Designing a minibinder for an Agreia DUF1508 protein

One arginine stands out at this site: it sits in a loop of the target, directly after a histidine and another arginine, offering both a positive charge and a long side chain to pack against. The target is a DUF1508 domain-containing protein from Agreia, and the binder is a three-helix miniprotein of 63 residues.

Target sequence: MTAGASIVFSSFTSAADPMPRAWSRFRDQLVSAEPRPDGRTHSDLDEPRSGPVCVWRLLASNNRELGRSAVLYRTFLDARAAVFDARLVASEFEIRSVHGPNAGTHGWFALDDDGSPLITCGRWYGAHAASIEAAQHSIEAFQGATVLAEGHRRLSPDRRRSIRETAPTPAPATP

Starting binder: MFYKFTPTEEEIELYETVYDYMQFVRNGTLTKEEIKMFKSFLKQLSKEQLEAVLKYIKENKLQ

Nothing here is measured; structures and effects on binding are all model predictions.

That arginine is target R154, and the binder's E16 and D20, on helix 1, begin in salt bridges with it. Target P18, M19, A22 and P157 supply nonpolar surface, met by the binder's Y21, F24, M37 and F41. Each candidate is made from the best design so far, called the parent, and compared with it. Edited positions always belong to the binder.

1. The candidate carrying E11F+Y21H+Q49T shows a predicted loss of affinity against the parent. Of these positions, only Y21 on helix 1 has steady contacts, lying against target P18, M19 and P157. A smaller, more polar histidine may cover that surface poorly, but the candidate cannot be placed reliably, so its contacts are unknown.

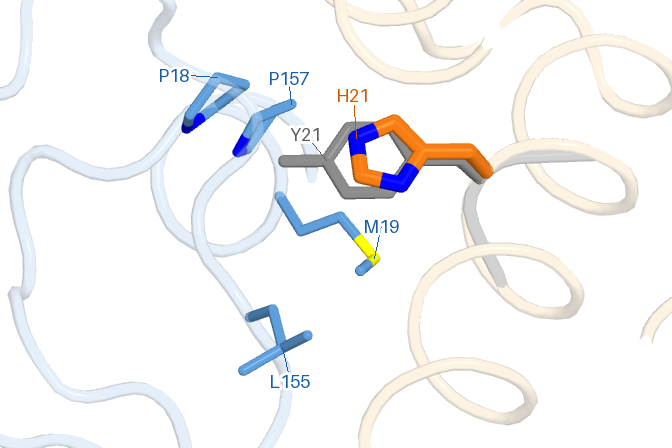
Y21H overlaid on the parent's pose, with the old side chain gray, the new one orange, and target P18, M19, L155 and P157 blue. In every panel, a dashed line is a polar contact in that particular model; the discussion ignores those that don't recur across predictions.

2. The modelled effect of Y15M+Y21I+F41L is a reduction in binding. Y15 has no steady partner, whereas Y21 and helix 2's F41 both rest on target P157. Aromatic faces pack well against proline, so losing both rings is a plausible cost, though no dependable pose emerges to confirm it.

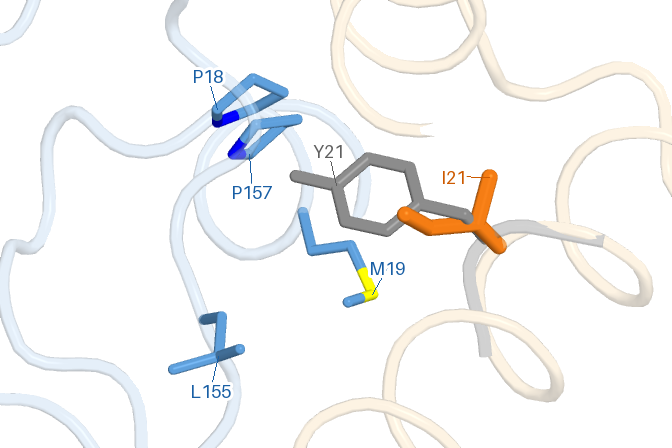
Y21I overlaid on the parent's pose, beside target P18, M19, L155 and P157.

3. For T17D+Y21N+T31E, the prediction is weakened binding. In the parent, T17 on helix 1 hydrogen-bonds to the backbone of target L155, and loop residue T31 grazes target R25. Aspartate lacks threonine's hydroxyl donor, and asparagine lacks tyrosine's broad ring. Either loss could matter; the new arrangement is uncertain.

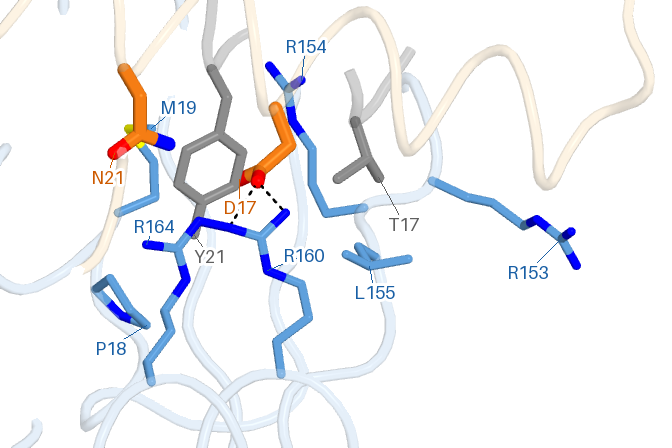
T17D+Y21N with target residues including P18, M19, R154 and L155.

4. With E16F+N27R+M37Q in place, predicted binding falls. The edits remove the charge that pairs E16 with target R154, replace N27, which hydrogen-bonds to the backbone of target G122, and put a polar group where M37 meets target P18. The model settles on no clear pose, and the effects cannot be separated.

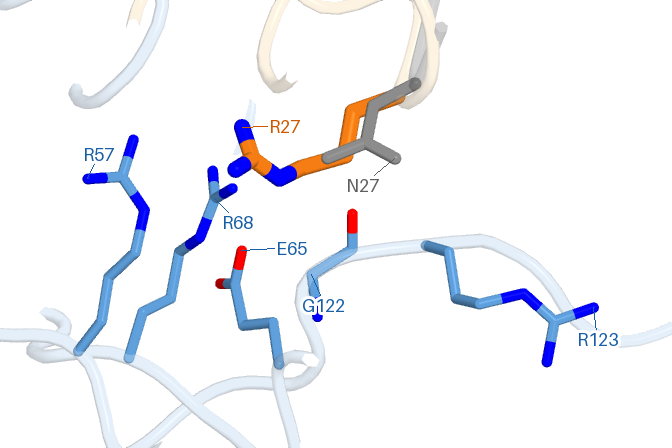
N27R overlaid on the parent's pose, near target R57, E65, R68, G122 and R123.

5. For the candidate carrying Y15I+F24W+E34F, association is computed to be less favorable than the parent's. F24 on helix 1 lies against target M19, A22 and W23, while E34 on helix 2 touches target P18 and forms a salt bridge with target R25. Tryptophan may crowd its site and phenylalanine cannot pair with a charge, though the resulting geometry is unresolved.

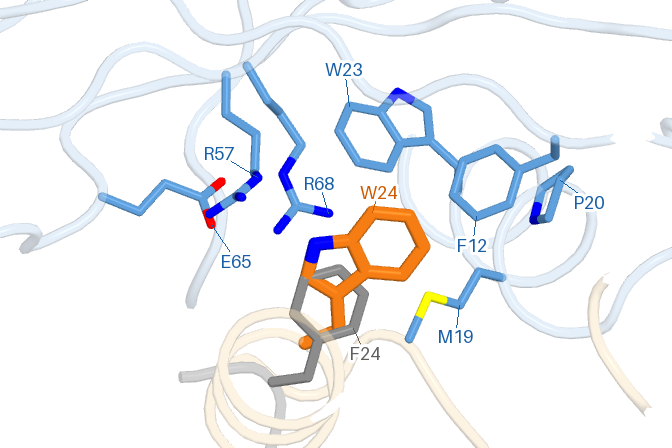
F24W with target residues including F12, M19, P20 and W23.

6. Compared with the parent, E10Q+E34I+F41Y shows a loss of predicted affinity. E10 has no lasting contact. Isoleucine at 34 gives up the salt bridge to target R25, and tyrosine adds a hydroxyl to the ring that meets target P157. Without a trustworthy pose, both remain possible causes.

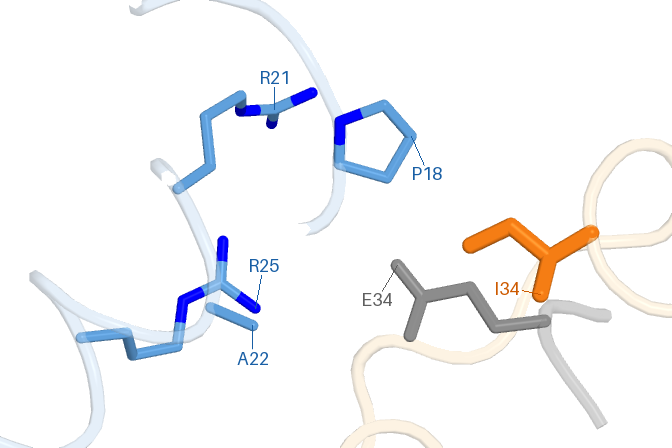
E34I beside target P18, R21, A22 and R25.

7. The expected effect of F5I+L30D+F41V is reduced binding. F5 makes no steady contact, and loop residue L30 only brushes target P18, A22 and R25. Aspartate puts a charge by that partly nonpolar patch, and valine may be too short to reach target P157 as F41 does. Where this candidate would sit is unclear.

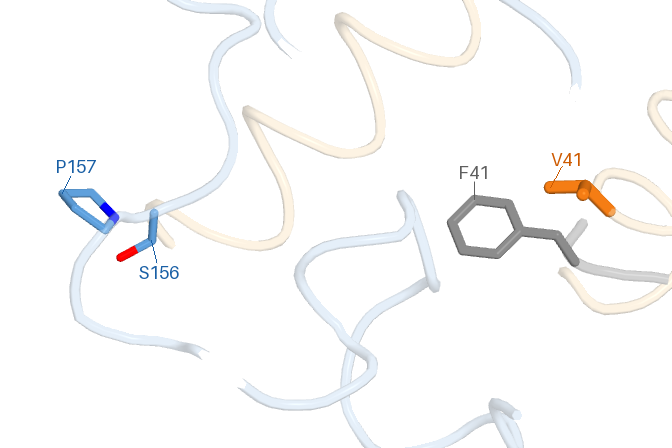
F41V beside target S156 and P157.

8. For N27D+T29E+E34M, the model calls binding weaker than the parent's. Loop residue T29 leans on target F26, and its backbone hydrogen-bonds to target R25. Adding acids might seem to suit an arginine-rich site, but aspartate cannot donate a hydrogen bond to target G122 as asparagine can, and methionine forfeits E34's salt bridge. No reliable pose tests these explanations.

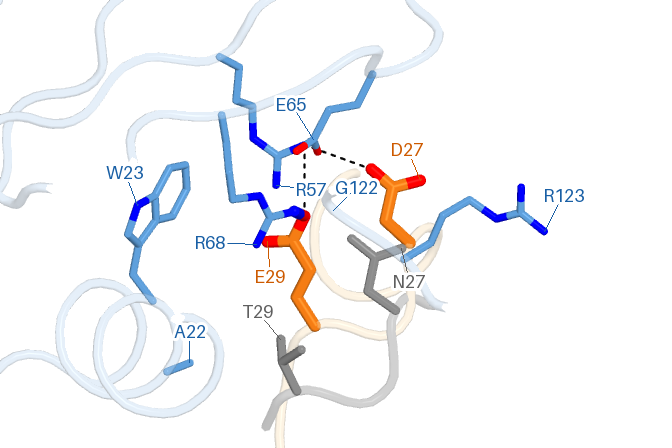
T29E+N27D with target residues including A22, W23, G122 and R123.

9. With E13Q+M37R+Q44G in place, predicted binding stays about level. The pose shifts: position 13 on helix 1 moves from target R153 to H152, and position 37 trades packing on target P18 for a salt bridge with target D158. Position 44 has no steady partner either way. Gains and losses may cancel, and the starting design remains the parent.

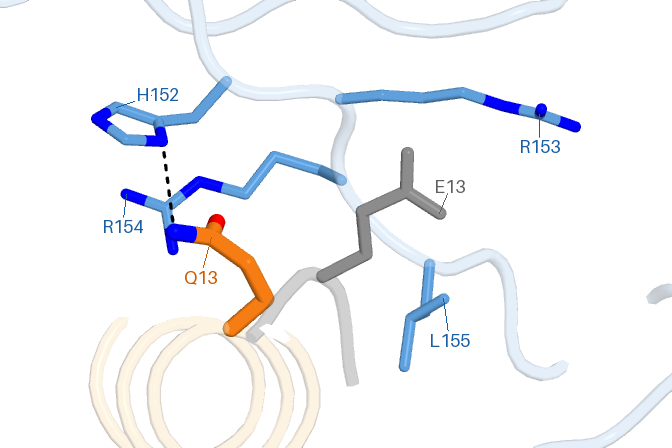
E13Q beside target H152, R153, R154 and L155.

10. For the candidate carrying E33K, association is predicted to be favored over the parent's. Neither glutamate nor lysine at this helix 2 position contacts the target steadily, so local contacts do not explain the gain. Elsewhere, the binder's E13 now packs against target R154, suggesting an indirect effect. E33K is carried forward.

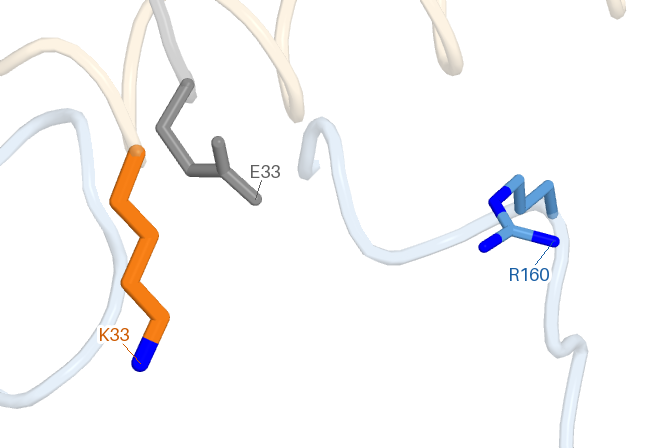
E33K shown with target R160.

11. Against the new parent, E10W+E13F+E34Q shows a large predicted loss of affinity. The parent's E13 and E34 form salt bridges with target R154 and R25, respectively, and neither replacement is charged. Releasing both anchors could explain the size of the drop, although the pose is undetermined and the bulky tryptophan may contribute.

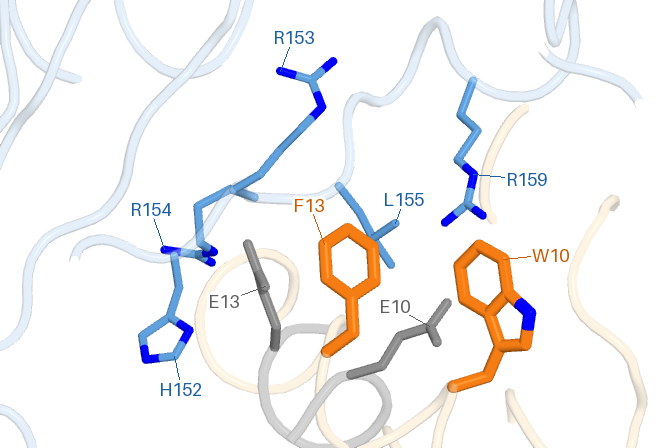
E13F+E10W overlaid on the parent's pose, near target H152, R153, R154, L155 and R159.

12. The computed effect of T17Q is a reduction in binding. In this parent, T17 hydrogen-bonds to target R154; glutamine instead lies against target L155. The pose shifts, and the binder's E13 loses its packing on target R154. Because the edit stands alone, it suggests that threonine's short reach suits this loop better than a longer polar side chain.

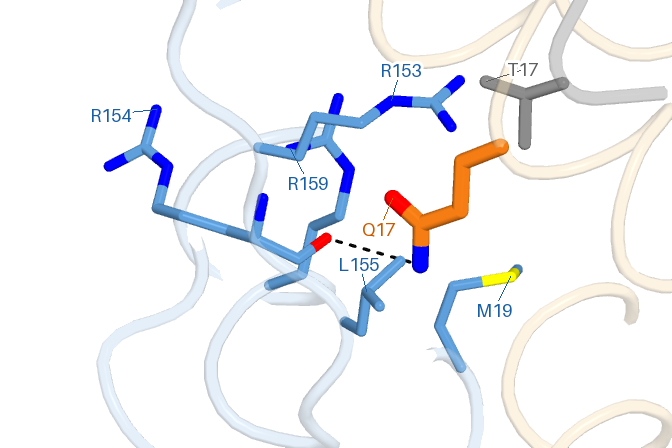
T17Q with target M19, R153, R154, L155 and R159.

13. For E13K+F24I+Q63M, binding is predicted to weaken. Lysine places a positive charge where E13 pairs with target R154, making repulsion a reasonable suspect. However, isoleucine also replaces the ring resting on target M19, A22 and F26, and the terminal Q63 lightly touches target R64. The model finds no convincing placement to distinguish these effects.

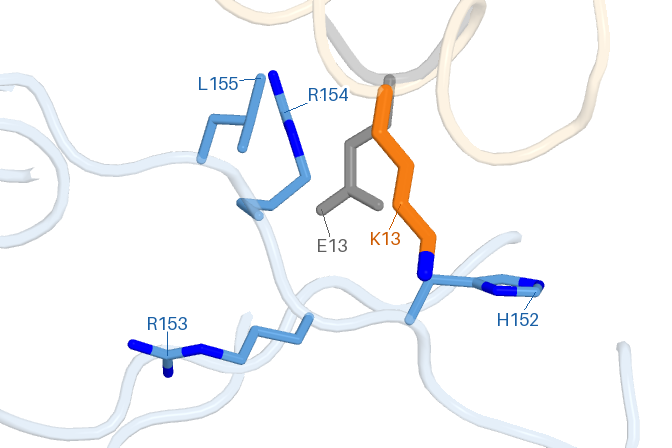
E13K overlaid on the parent's pose, beside target H152, R153, R154 and L155.

14. With T31W in place, modelled binding falls. T31 only skims target R25, and the candidate has no well-defined pose, so contacts explain little. The large indole may fit poorly in the loop between the binder's first two helices.

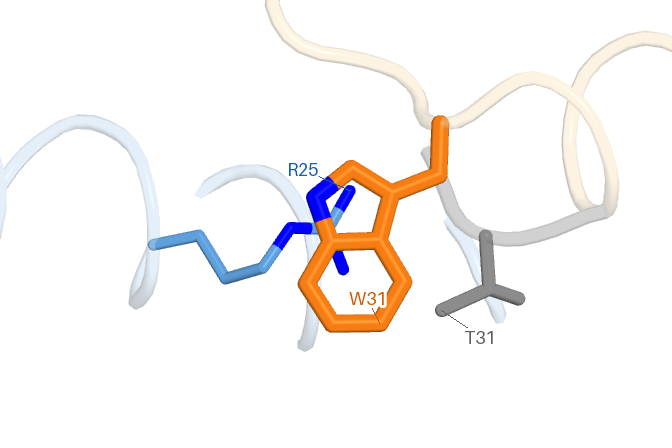
T31W beside target R25.

15. For the candidate carrying F5E+E11Q+F24A, predicted association is strongly favored over the parent's. E5, in the opening loop, now grazes target A171, and Q11 on helix 1 brushes target T166 through T169. Alanine gives up F24's packing on target M19, A22 and F26, keeping only a light touch on the first two. Such faint contacts hardly explain a large gain; removing bulk may let the helix seat better. All three edits are carried forward.

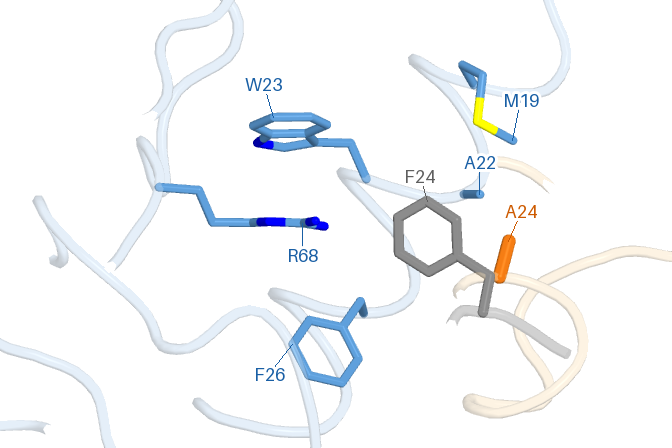
F24A with target M19, A22, W23, F26 and R68.

16. With E5F+Q11E+K33E introduced, predicted affinity holds roughly steady. Positions 5 and 11 lose their faint contacts, and 33 still has no steady partner. These reversions leave the starting sequence with F24A alone, which points to alanine as the main source of the preceding gain and suggests K33 is dispensable in this background. The parent is retained, with E5, Q11 and K33.

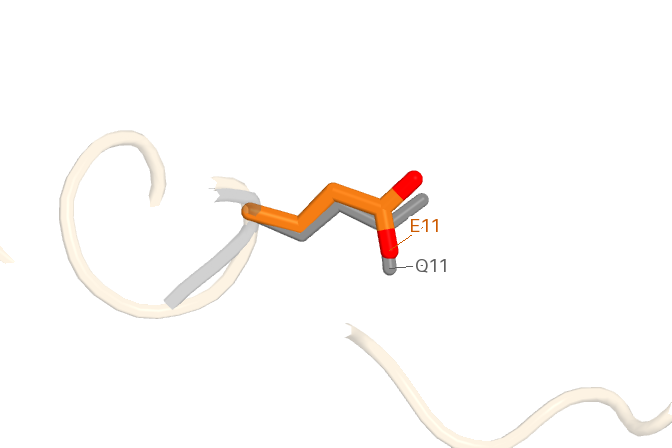
Q11E with the parent overlaid on the new pose and no target residue close enough to draw.

17. The predicted effect of E9P+V25I+T29S is an improvement in binding. Positions 9 and 25 on helix 1 make no steady target contact before or after. Serine keeps T29's contact with target A22 and its backbone hydrogen bond to target R25, but sheds its packing on target R25 and F26. The backbone of binder N27 gains a hydrogen bond to target W124. Meanwhile, binder E16 loses a backbone hydrogen bond to target R154, and binder D20 and M37 stop packing on target M19 and P18, respectively. This exchange may give a better fit, but no single edit can be credited. All three are carried forward.

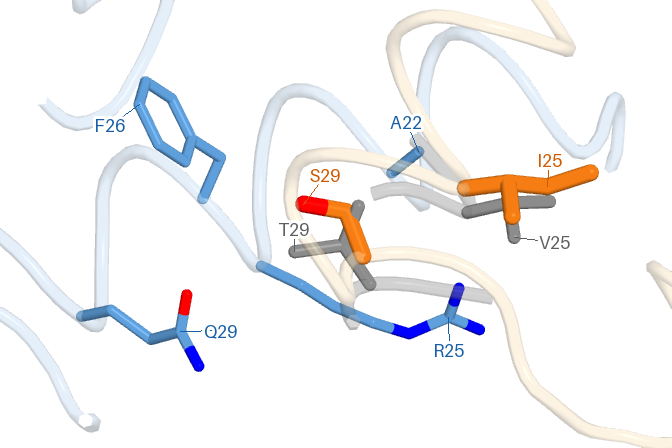
T29S+V25I with target A22, R25, F26 and Q29.

18. For E16W+Y21I+S29Y, the prediction is greatly weakened binding. By now E16 makes only glancing contact with target R154. Isoleucine again removes Y21's ring from target P18, M19 and P157, while tyrosine adds bulk where S29 sits against target A22. Lost packing and crowding may combine, though the complex cannot be modelled with confidence. The parent stays.

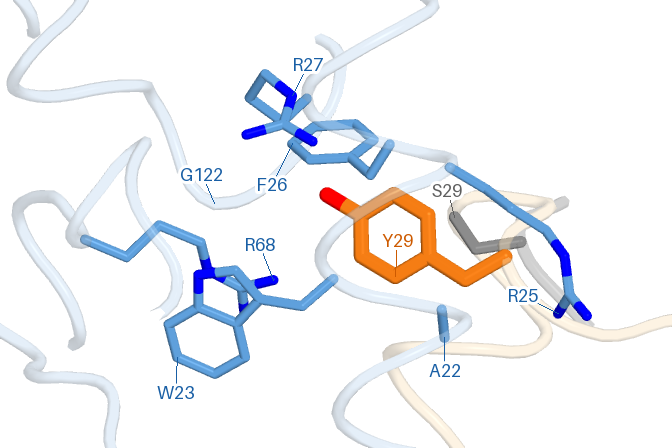
S29Y overlaid on the parent's pose, with target residues including A22, W23, R25 and F26.

The best design overall is candidate 17, which carries F5E+E9P+E11Q+F24A+V25I+T29S+E33K. It is predicted to bind far better than the starting design, and its interface is modelled with confidence.

Final binder: MFYKETPTPEQIELYETVYDYMQAIRNGSLTKKEIKMFKSFLKQLSKEQLEAVLKYIKENKLQ

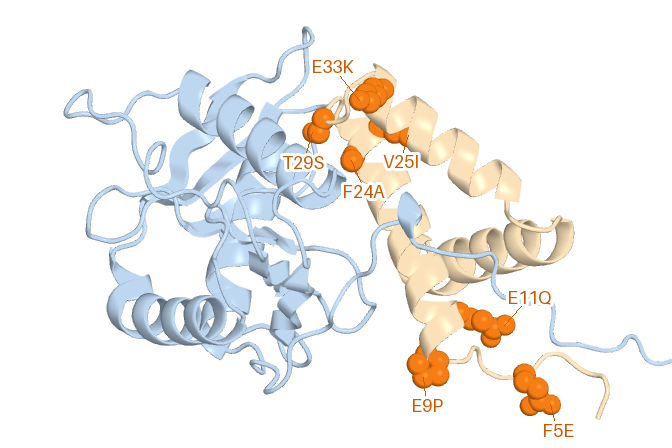
The final complex, with the target pale blue, the binder pale orange and side chains that differ from the start as orange spheres.

For this target, the predictions favor acids placed against its arginines. In the final model, binder E13 pairs with target R154 and R160, binder D20 with target R57 and R154, and binder E34 with target R25. Short polar side chains add hydrogen bonds: binder T17, preferred over glutamine, reaches target R154, and binder N27 reaches the backbone of target G122. On helix 3, Q49 bonds to the backbone of target I163.

The favored design also covers the target's prolines with aromatic and nonpolar groups. Binder Y21 spans target P18, M19 and P157, binder M37 and F41 join it at P157, and binder L14 rests on target I163. Near target A22, small residues are favored: alanine at binder position 24 has the clearest support, while serine at 29 succeeds only as part of a group.

The predictions argue against lengthening T17 to glutamine or placing tryptophan at 31. More tentatively, since those edits come in combinations, they discourage replacing Y21 or F41, removing the charge of E34, putting lysine or phenylalanine at 13, and adding bulk at 24 or 29.